# Substitutions in a nanobody against a (p)ppGpp synthetase/hydrolase

The target was the bifunctional (p)ppGpp synthetase/guanosine-3',5'-bis(diphosphate) 3'-pyrophosphohydrolase from Betaproteobacteria.

Target sequence: MRERQSERLITADWGRPRDEVFPVDVVVESMDRQGLLRDISEVFSREKINVTAVNTLSKNLQARMAFTLEVHGLDELKRTLALVRDVPGVLSASRR

Starting nanobody, numbered sequentially: DVQLVESGGGLVQPGGSLRLSCAASGDVSRITIIGWYRQAPGKQRELVATIFSGGAINYADSVKGRFTISRDNAKNTVYLQMNSLRPEDTAVYYCNALALSGGGRVVDYWGQGTLVTVSS

In silico complex, binder last:
């Protein structure tokens, strides 16, 4: 499927184009604990991953969070997911 | 460094509305996440709403549909519009920002808080 030109229009509205990045949806499953989203988000901040969407899919005994991340490629995605999996309380982190 | 100053708190009746403001200054371009936490007397500080620099927005379940977070980039100000307020929303509301610093560190910045009291 061909990439849309809307990427250029959005970039023009927000300044210079960023380096080539790809949006990827990831799902994080975790035990529901206070501060979990903050700890996961700290990983994204430290790795300089831009988060364009987040949605909490479920609650109660476990949390399921979907994120849209902008990554430069597969290696960056794999590294980021590995770091997220190391966050206390995270049960899994994978590409959707 | 980043400095955060909250305003807009006050006394309001149940069902009323308030708008909180968080003015950010300093190294604001380094902020990756900014938002609101609250702490009621005798309770732990809890997340209310956050906005990522990339535009993603998250709300606590207890405020979804009633509170709206927004950002004015020209003023470096984040707002929390609080509608349909309930007595259980009574708390000190804190602005919080996560920012990148040198050496790959992430640093938290907190405002001093603004009190919201919802009471008849």
């Amino acid at each position: 499927m061909r990439e849309r030109q809307s990427e250029r229009l959005i970039t023009a509205d927000w300044g210079r184009p960023r380096d080539e990045v790809f949006p990827v949806d990831v799902v994080v499953e975790s035990m529901d604990r206070q501060g979990l989203l903050r700890d996961i988000s700290e990983v994204f901040s430290r790795e300089k991953i831009n988060v364009t969407a987040v949605n909490t899919l479920s609650k109660n005994l476990q949390a399921r969070m979907a994120f849209t991340l902008e990554v430069h490629g597969l290696d960056e995605l794999k590294r980021t997911l590995a770091l997220v999996r190391d966050v206390p309380g995270v049960l899994s982190a994978s590409r959707r | 460094d980043v400095q955060l100053v909250e305003s807009g708190g006050g006394l309001v009746q149940p069902g009323g509305s308030l708008r909180l403001s968080c003015a950010a200054s300093g190294d604001v371009s380094r902020i990756t996440i900014i938002g609101w936490y609250r702490q009621a007397p005798g309770k732990q500080r809890e997340l209310v709403a956050t906005i990522f620099s990339g535009g993603a927005i998250n709300y606590a379940d207890s405020v979804k549909g009633r509170f709206t977070i927004s950002r004015d980039n020209a003023k470096n100000t984040v707002y929390l519009q609080m509608n349909s307020l309930r007595p259980e929303d009574t708390a000190v509301y804190y602005c919080n920002a996560l920012a990148l610093s040198g050496g790959g560190r992430v640093v938290d910045y907190w405002g001093q808080g603004t009190l919201v009291t919802v009471s008849s």

Every structure and effect on binding here was predicted by computer, not measured.

## Phe52 to Trp

According to the prediction, the Phe52 to Trp candidate bound far worse than the starting nanobody. In CDR2, phenylalanine had rested against the target's Ser41 and Val51. Tryptophan reached target Leu37, Val51, Val54 and Phe67, but the nanobody shifted, perhaps to accommodate the larger ring. Its Thr32 lost hold of target Ser45, and its Asn58 left target Leu37.

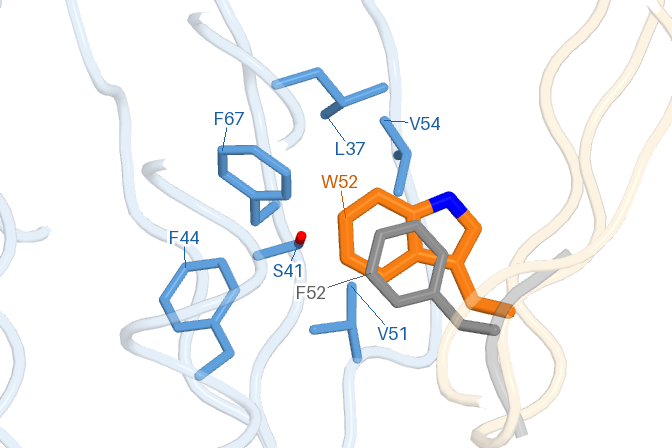
Phe52 (gray) to Trp (orange), with target residues including Leu37, Ser41, Val51 and Phe67 in blue. These views use one predicted model apiece and draw its polar contacts as dashes; some don't hold up in repeat predictions, and the text doesn't count them.

## Ala56 to Gly

Ala56 to Gly was a predicted improvement on the starting design and became the current lead. Alanine had lain against target residues Val51 through Val54. Glycine instead formed backbone-to-backbone hydrogen bonds with Val51 and Thr52, suggesting that losing the methyl group let CDR2 settle against the target's strand.

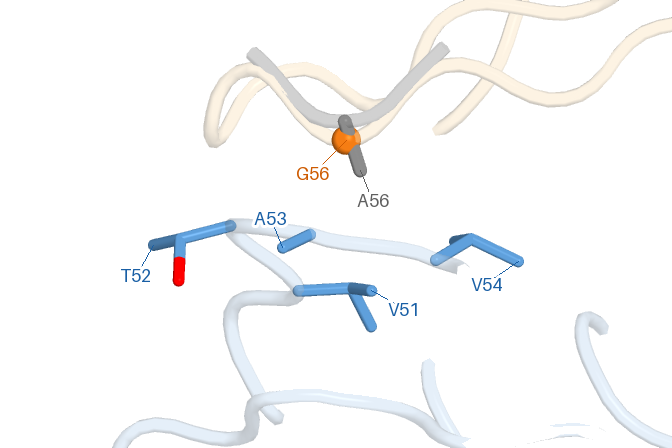
Ala56 to Gly, with target Val51, Thr52, Ala53 and Val54.

## Leu98 to Lys

Adopting Leu98 to Lys would have left predicted binding far weaker than the current lead's. This CDR3 leucine had leaned on target Arg38, and with lysine the nanobody could not be placed reliably. A positive charge beside that arginine may have been repelled.

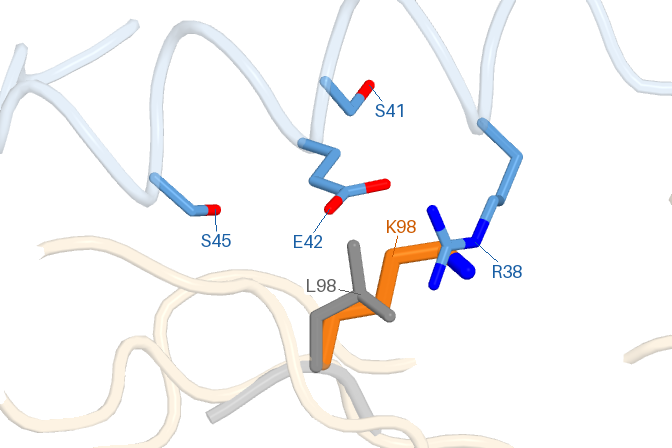
Leu98 to Lys, overlaid on the earlier pose near target Arg38 and Glu42.

## Ile57 to Val

The prediction had Ile57 to Val binding worse than the current lead. Both side chains only grazed target Val54, so the contacts did not explain the loss.

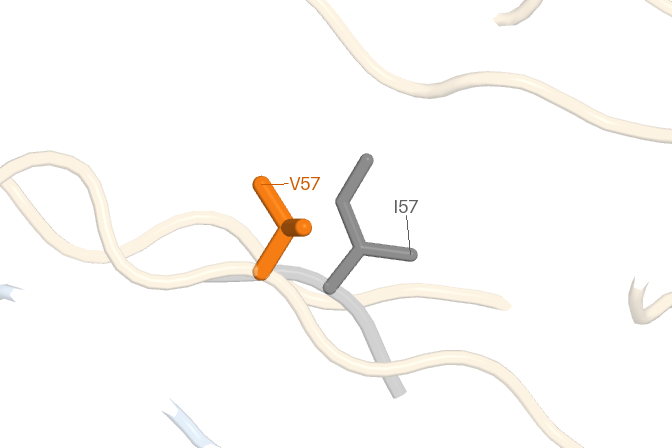
Ile57 to Val, with no target residue close enough to draw.

## Asn58 to Phe

Asn58 to Phe registered as a gain in computed binding and joined Gly56 in the current lead. Both residues contacted the target's Leu37 and Val54. Those partners are hydrophobic, so an aromatic ring probably suited them better than a polar amide.

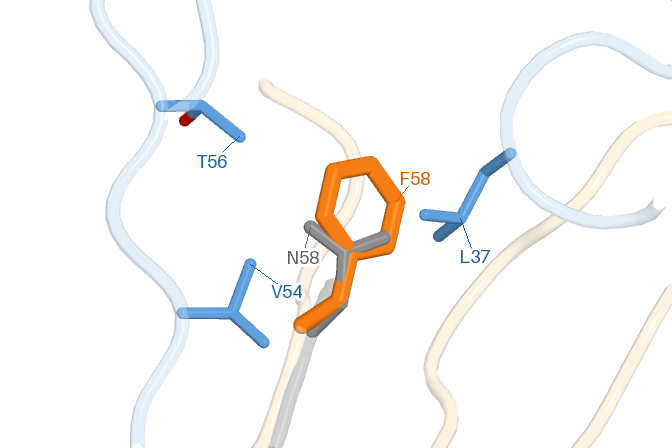
Asn58 to Phe, with target Leu37, Val54 and Thr56.

## Phe52 to Tyr

Had Phe52 to Tyr been kept, modelled binding would have fallen far below the current lead's. Phenylalanine had sat against target Ser41, Val51 and Val54. In a shifted pose, tyrosine hydrogen-bonded to target Asp32 and touched Leu57 and Ser58, while the nanobody's Thr32, Gly56 and Leu98 lost contacts. The original, largely nonpolar patch may have had no place for a hydroxyl.

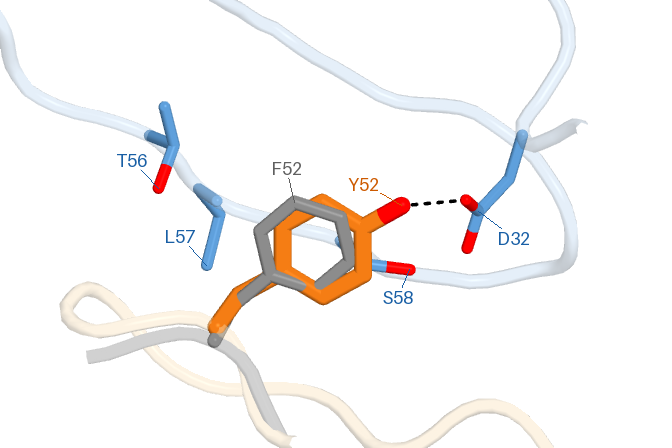
Phe52 to Tyr, with the old binder overlaid on the new pose near target Asp32, Leu57 and Ser58.

## Leu98 to Met

The Leu98 to Met candidate was predicted to bind about as well as the current lead, which stayed in place. Methionine kept the contact with target Arg38 and traded Ser41 for Glu42, while the nanobody's Ile33 picked up Ser41. A flexible, uncharged chain of similar size seemed an even exchange.

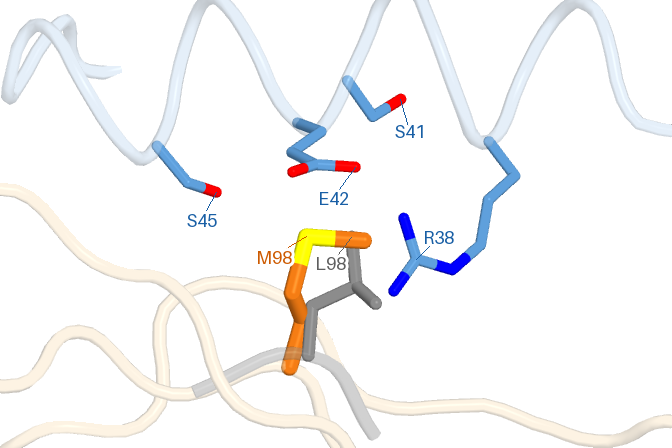
Leu98 to Met, with target Arg38, Ser41, Glu42 and Ser45.

## Gly56 to Ser

Gly56 to Ser marked a large predicted step back from the current lead. Glycine had paired with the backbone of target Val51 and Thr52, whereas serine gave no dependable binding arrangement. As alanine had also trailed glycine, a side chain here probably crowded the strand.

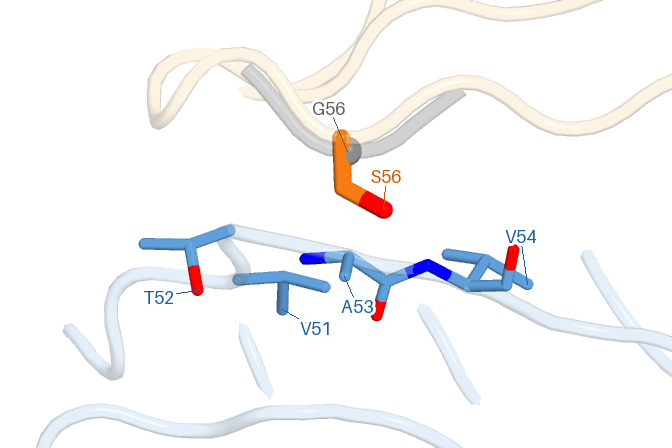
Gly56 to Ser, overlaid on the earlier pose near target Val51 through Val54.

## Leu100 to Arg

Taking up Leu100 to Arg would have roughly matched the current lead's predicted binding, and leucine stayed. In CDR3, it had rested on target Lys48. Arginine kept that contact and added Ser45, its long hydrocarbon stem perhaps standing in for leucine despite the like charges.

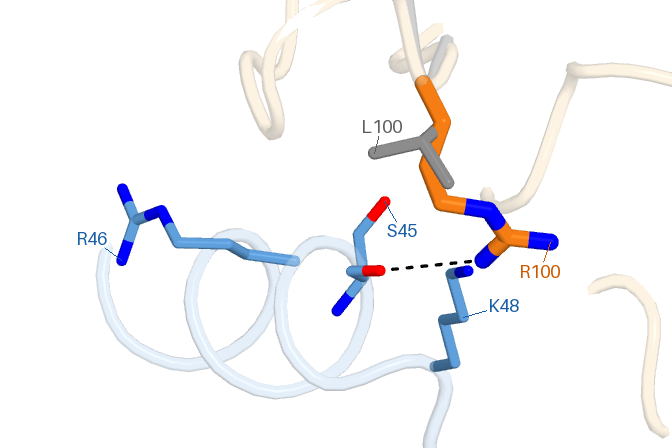
Leu100 to Arg, with target Ser45, Arg46 and Lys48.

## Ile33 to Tyr

In the prediction, Ile33 to Tyr bound better than the current lead, and it was carried forward. This CDR1 isoleucine had only brushed Ser41 on the target's helix, while tyrosine settled against it. The longer side chain probably filled a gap.

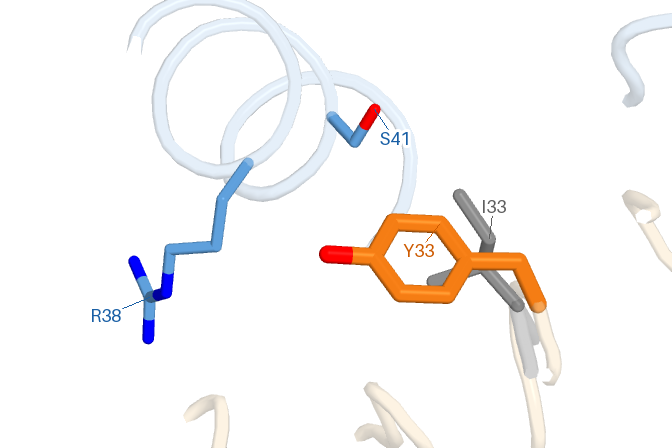
Ile33 to Tyr, with target Arg38 and Ser41.

## Phe52 to Leu

Phe52 to Leu was a steep regression from the current lead in computed binding. The ring had spanned target Ser41, Val51 and Val54, and leucine yielded no convincing complex. Together with the tryptophan and tyrosine results, this suggested that shape mattered as well as hydrophobicity.

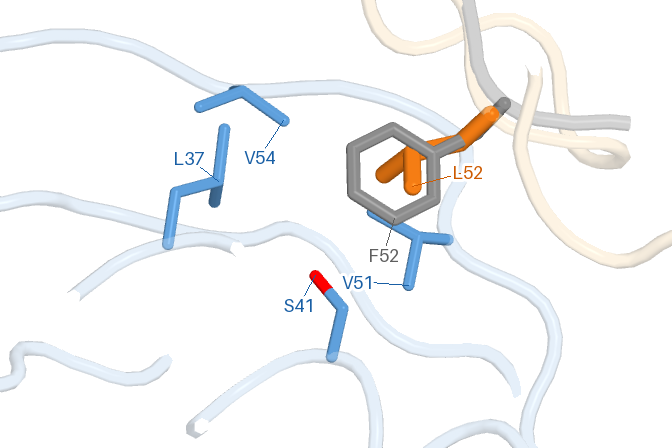
Phe52 to Leu, overlaid on the earlier pose near target Ser41, Val51 and Val54.

## Arg30 to Lys

Had Arg30 to Lys gone ahead, expected binding would have stayed about level with the current lead's. Arginine had sat near the similarly charged target Lys48, while lysine made no lasting target contact. That proximity apparently cost little.

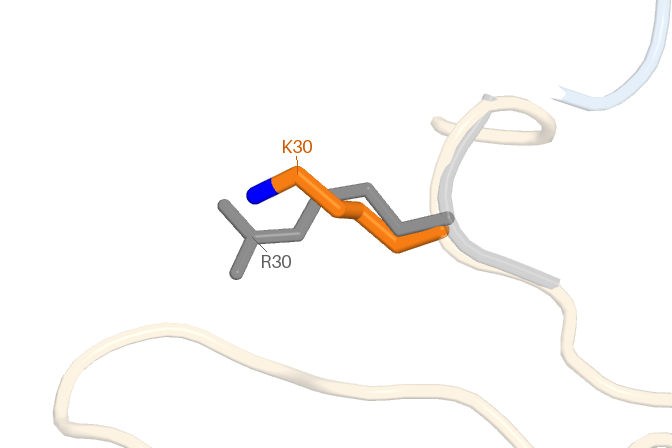
Arg30 to Lys, with the old binder overlaid on the new pose and no target residue in drawing range.

## Ile57 to Tyr

As modelled, Ile57 to Tyr bound much like the current lead, and isoleucine was retained. Either residue merely skimmed target Val54. The position evidently had room for a ring but drew no benefit from it.

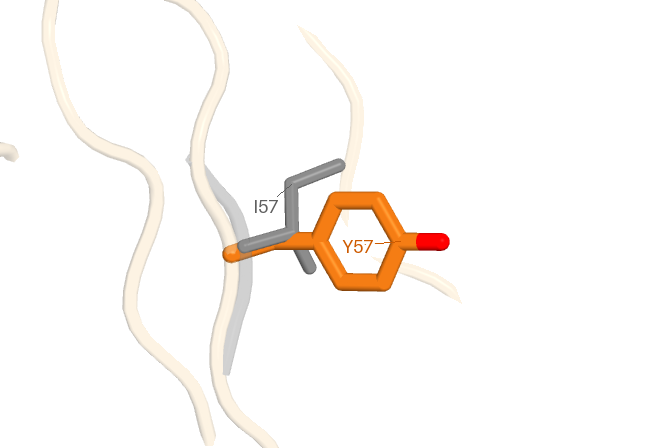
Ile57 to Tyr, with no target residue near enough to show.

## Gly55 to Val

Gly55 to Val brought a large drop in predicted binding from the current lead. Glycine had only lightly touched target Val51 and Thr52, yet with valine the nanobody's placement became uncertain. A side chain that branches next to the backbone may have strained the CDR2 turn.

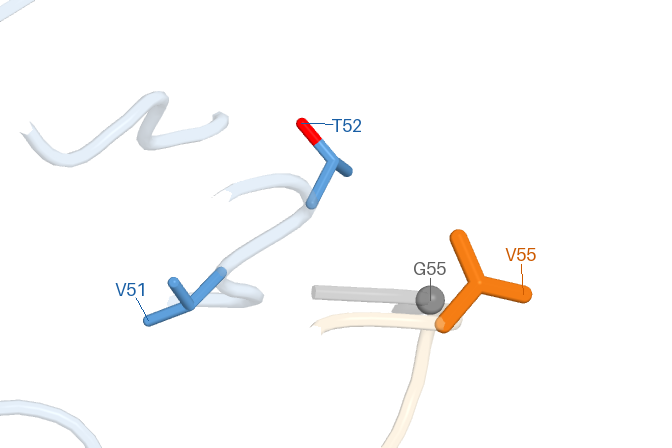
Gly55 to Val, with target Val51 and Thr52.

## Leu98 to Phe

Accepting Leu98 to Phe would have meant weaker predicted binding than the current lead's. The ring kept leucine's contacts with target Arg38 and Ser41 and added Glu42, but the nanobody's Gly54 lost its backbone hydrogen bond to target Asn50. Extra bulk against the helix may have unsettled CDR2.

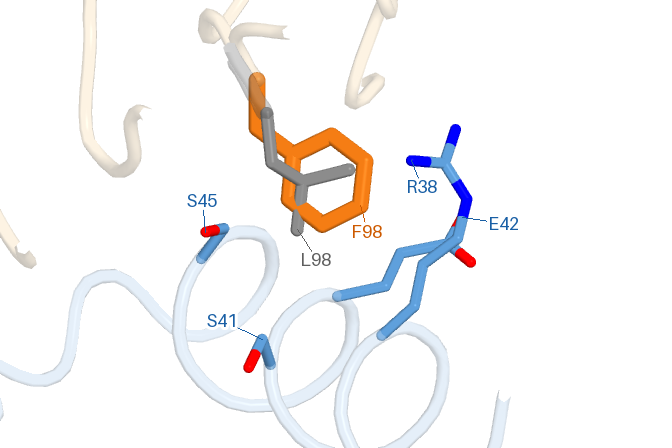
Leu98 to Phe, with target Arg38, Ser41, Glu42 and Ser45.

## Gly55 to Asp

The Gly55 to Asp candidate was computed to bind about the same as the current lead and was not kept. Like glycine, aspartate made only glancing contact with target Val51 and Thr52. Aspartate generally fits tight turns more readily than valine, which could explain their different outcomes.

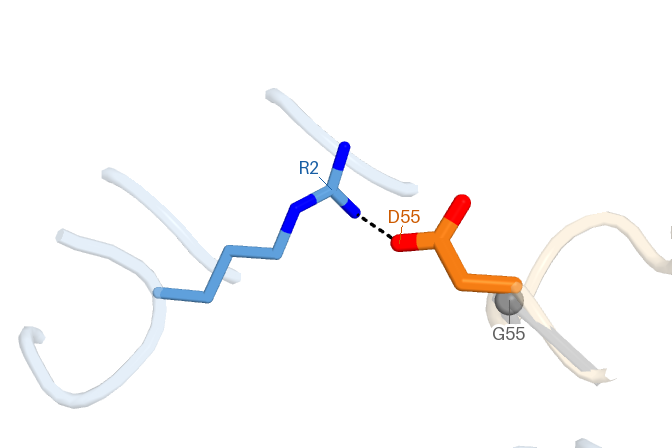
Gly55 to Asp, with the old binder overlaid on the new pose near target Arg2.

## Leu100 to Ser

Leu100 to Ser was a predicted setback from the current lead. Serine gave up leucine's contact with target Lys48 and scarcely reached Ser45. A new hydrogen bond from the nanobody's Gln44 to target Gln34 did not compensate. Since arginine had been tolerated, reach seemed to matter here.

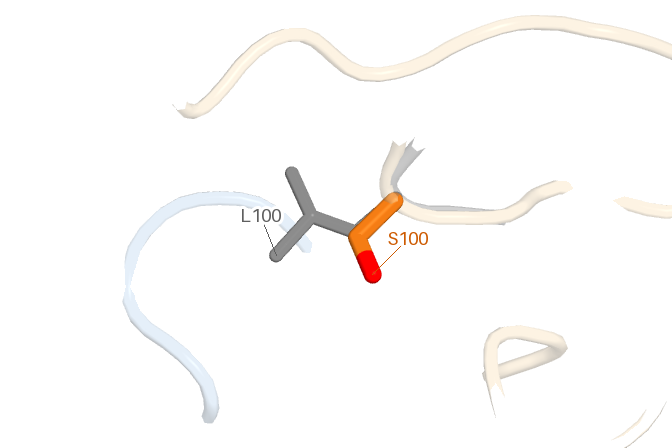
Leu100 to Ser, with the old binder overlaid on the new pose and no target residue close enough to draw.

## Thr32 to Ile

If Thr32 to Ile had been adopted, predicted binding would have been far worse than the current lead's. Threonine had both nestled against target Ser45 and hydrogen-bonded to it. Isoleucine produced no trustworthy complex, plausibly because it replaced the hydroxyl with nonpolar bulk.

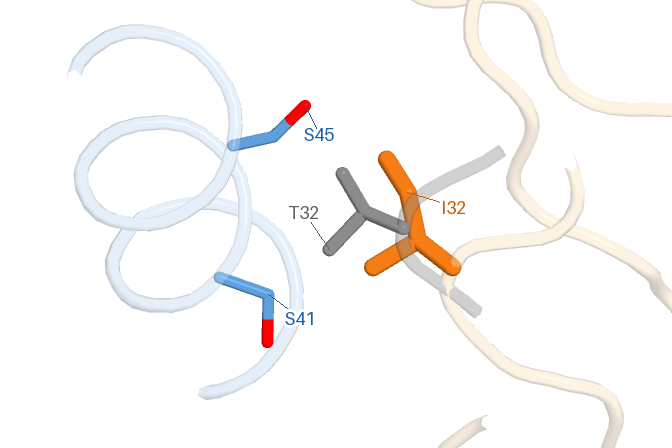
Thr32 to Ile, with target Ser41 and Ser45.

## The final design

The best design combined Ile33 to Tyr, Ala56 to Gly and Asn58 to Phe. It was predicted to bind far better than the starting nanobody, with a confidently modelled interface.

Final sequence: DVQLVESGGGLVQPGGSLRLSCAASGDVSRITYIGWYRQAPGKQRELVATIFSGGGIFYADSVKGRFTISRDNAKNTVYLQMNSLRPEDTAVYYCNALALSGGGRVVDYWGQGTLVTVSS

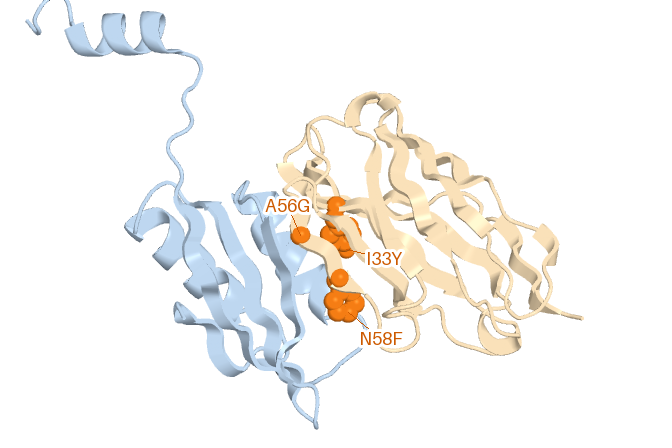
The final complex, with the target pale blue, the nanobody pale orange and the substituted side chains as orange spheres.

## What this target wants from a binder

Along the target's strand and neighboring hydrophobic patch, the predictions favored a closely fitted CDR2. That meant Phe52 against target Ser41, Val51 and Val54, Gly56 for backbone pairing, and Phe58 over target Leu37 and Val54.

Along the target's helix, they favored the nanobody's hydrogen-bonding Thr32 at Ser45 and its aromatic Tyr33 at Ser41. Binder position 98 suited a medium-sized nonpolar residue, and position 100 one long enough to reach target Lys48. The nanobody's Asp108 also formed a salt bridge with target Arg38, and its Val106 lay against target Glu42, Ser45 and Arg46, though neither was varied.

The predictions weighed most heavily against replacing the nanobody's Phe52, even with close relatives, and against isoleucine at 32, valine at 55, serine at 56 and lysine at 98. Valine at 57, phenylalanine at 98 and serine at 100 were also disfavored. Touching more target residues was not enough: the predicted gains came where a substitution appeared to improve the fit to partners already within reach.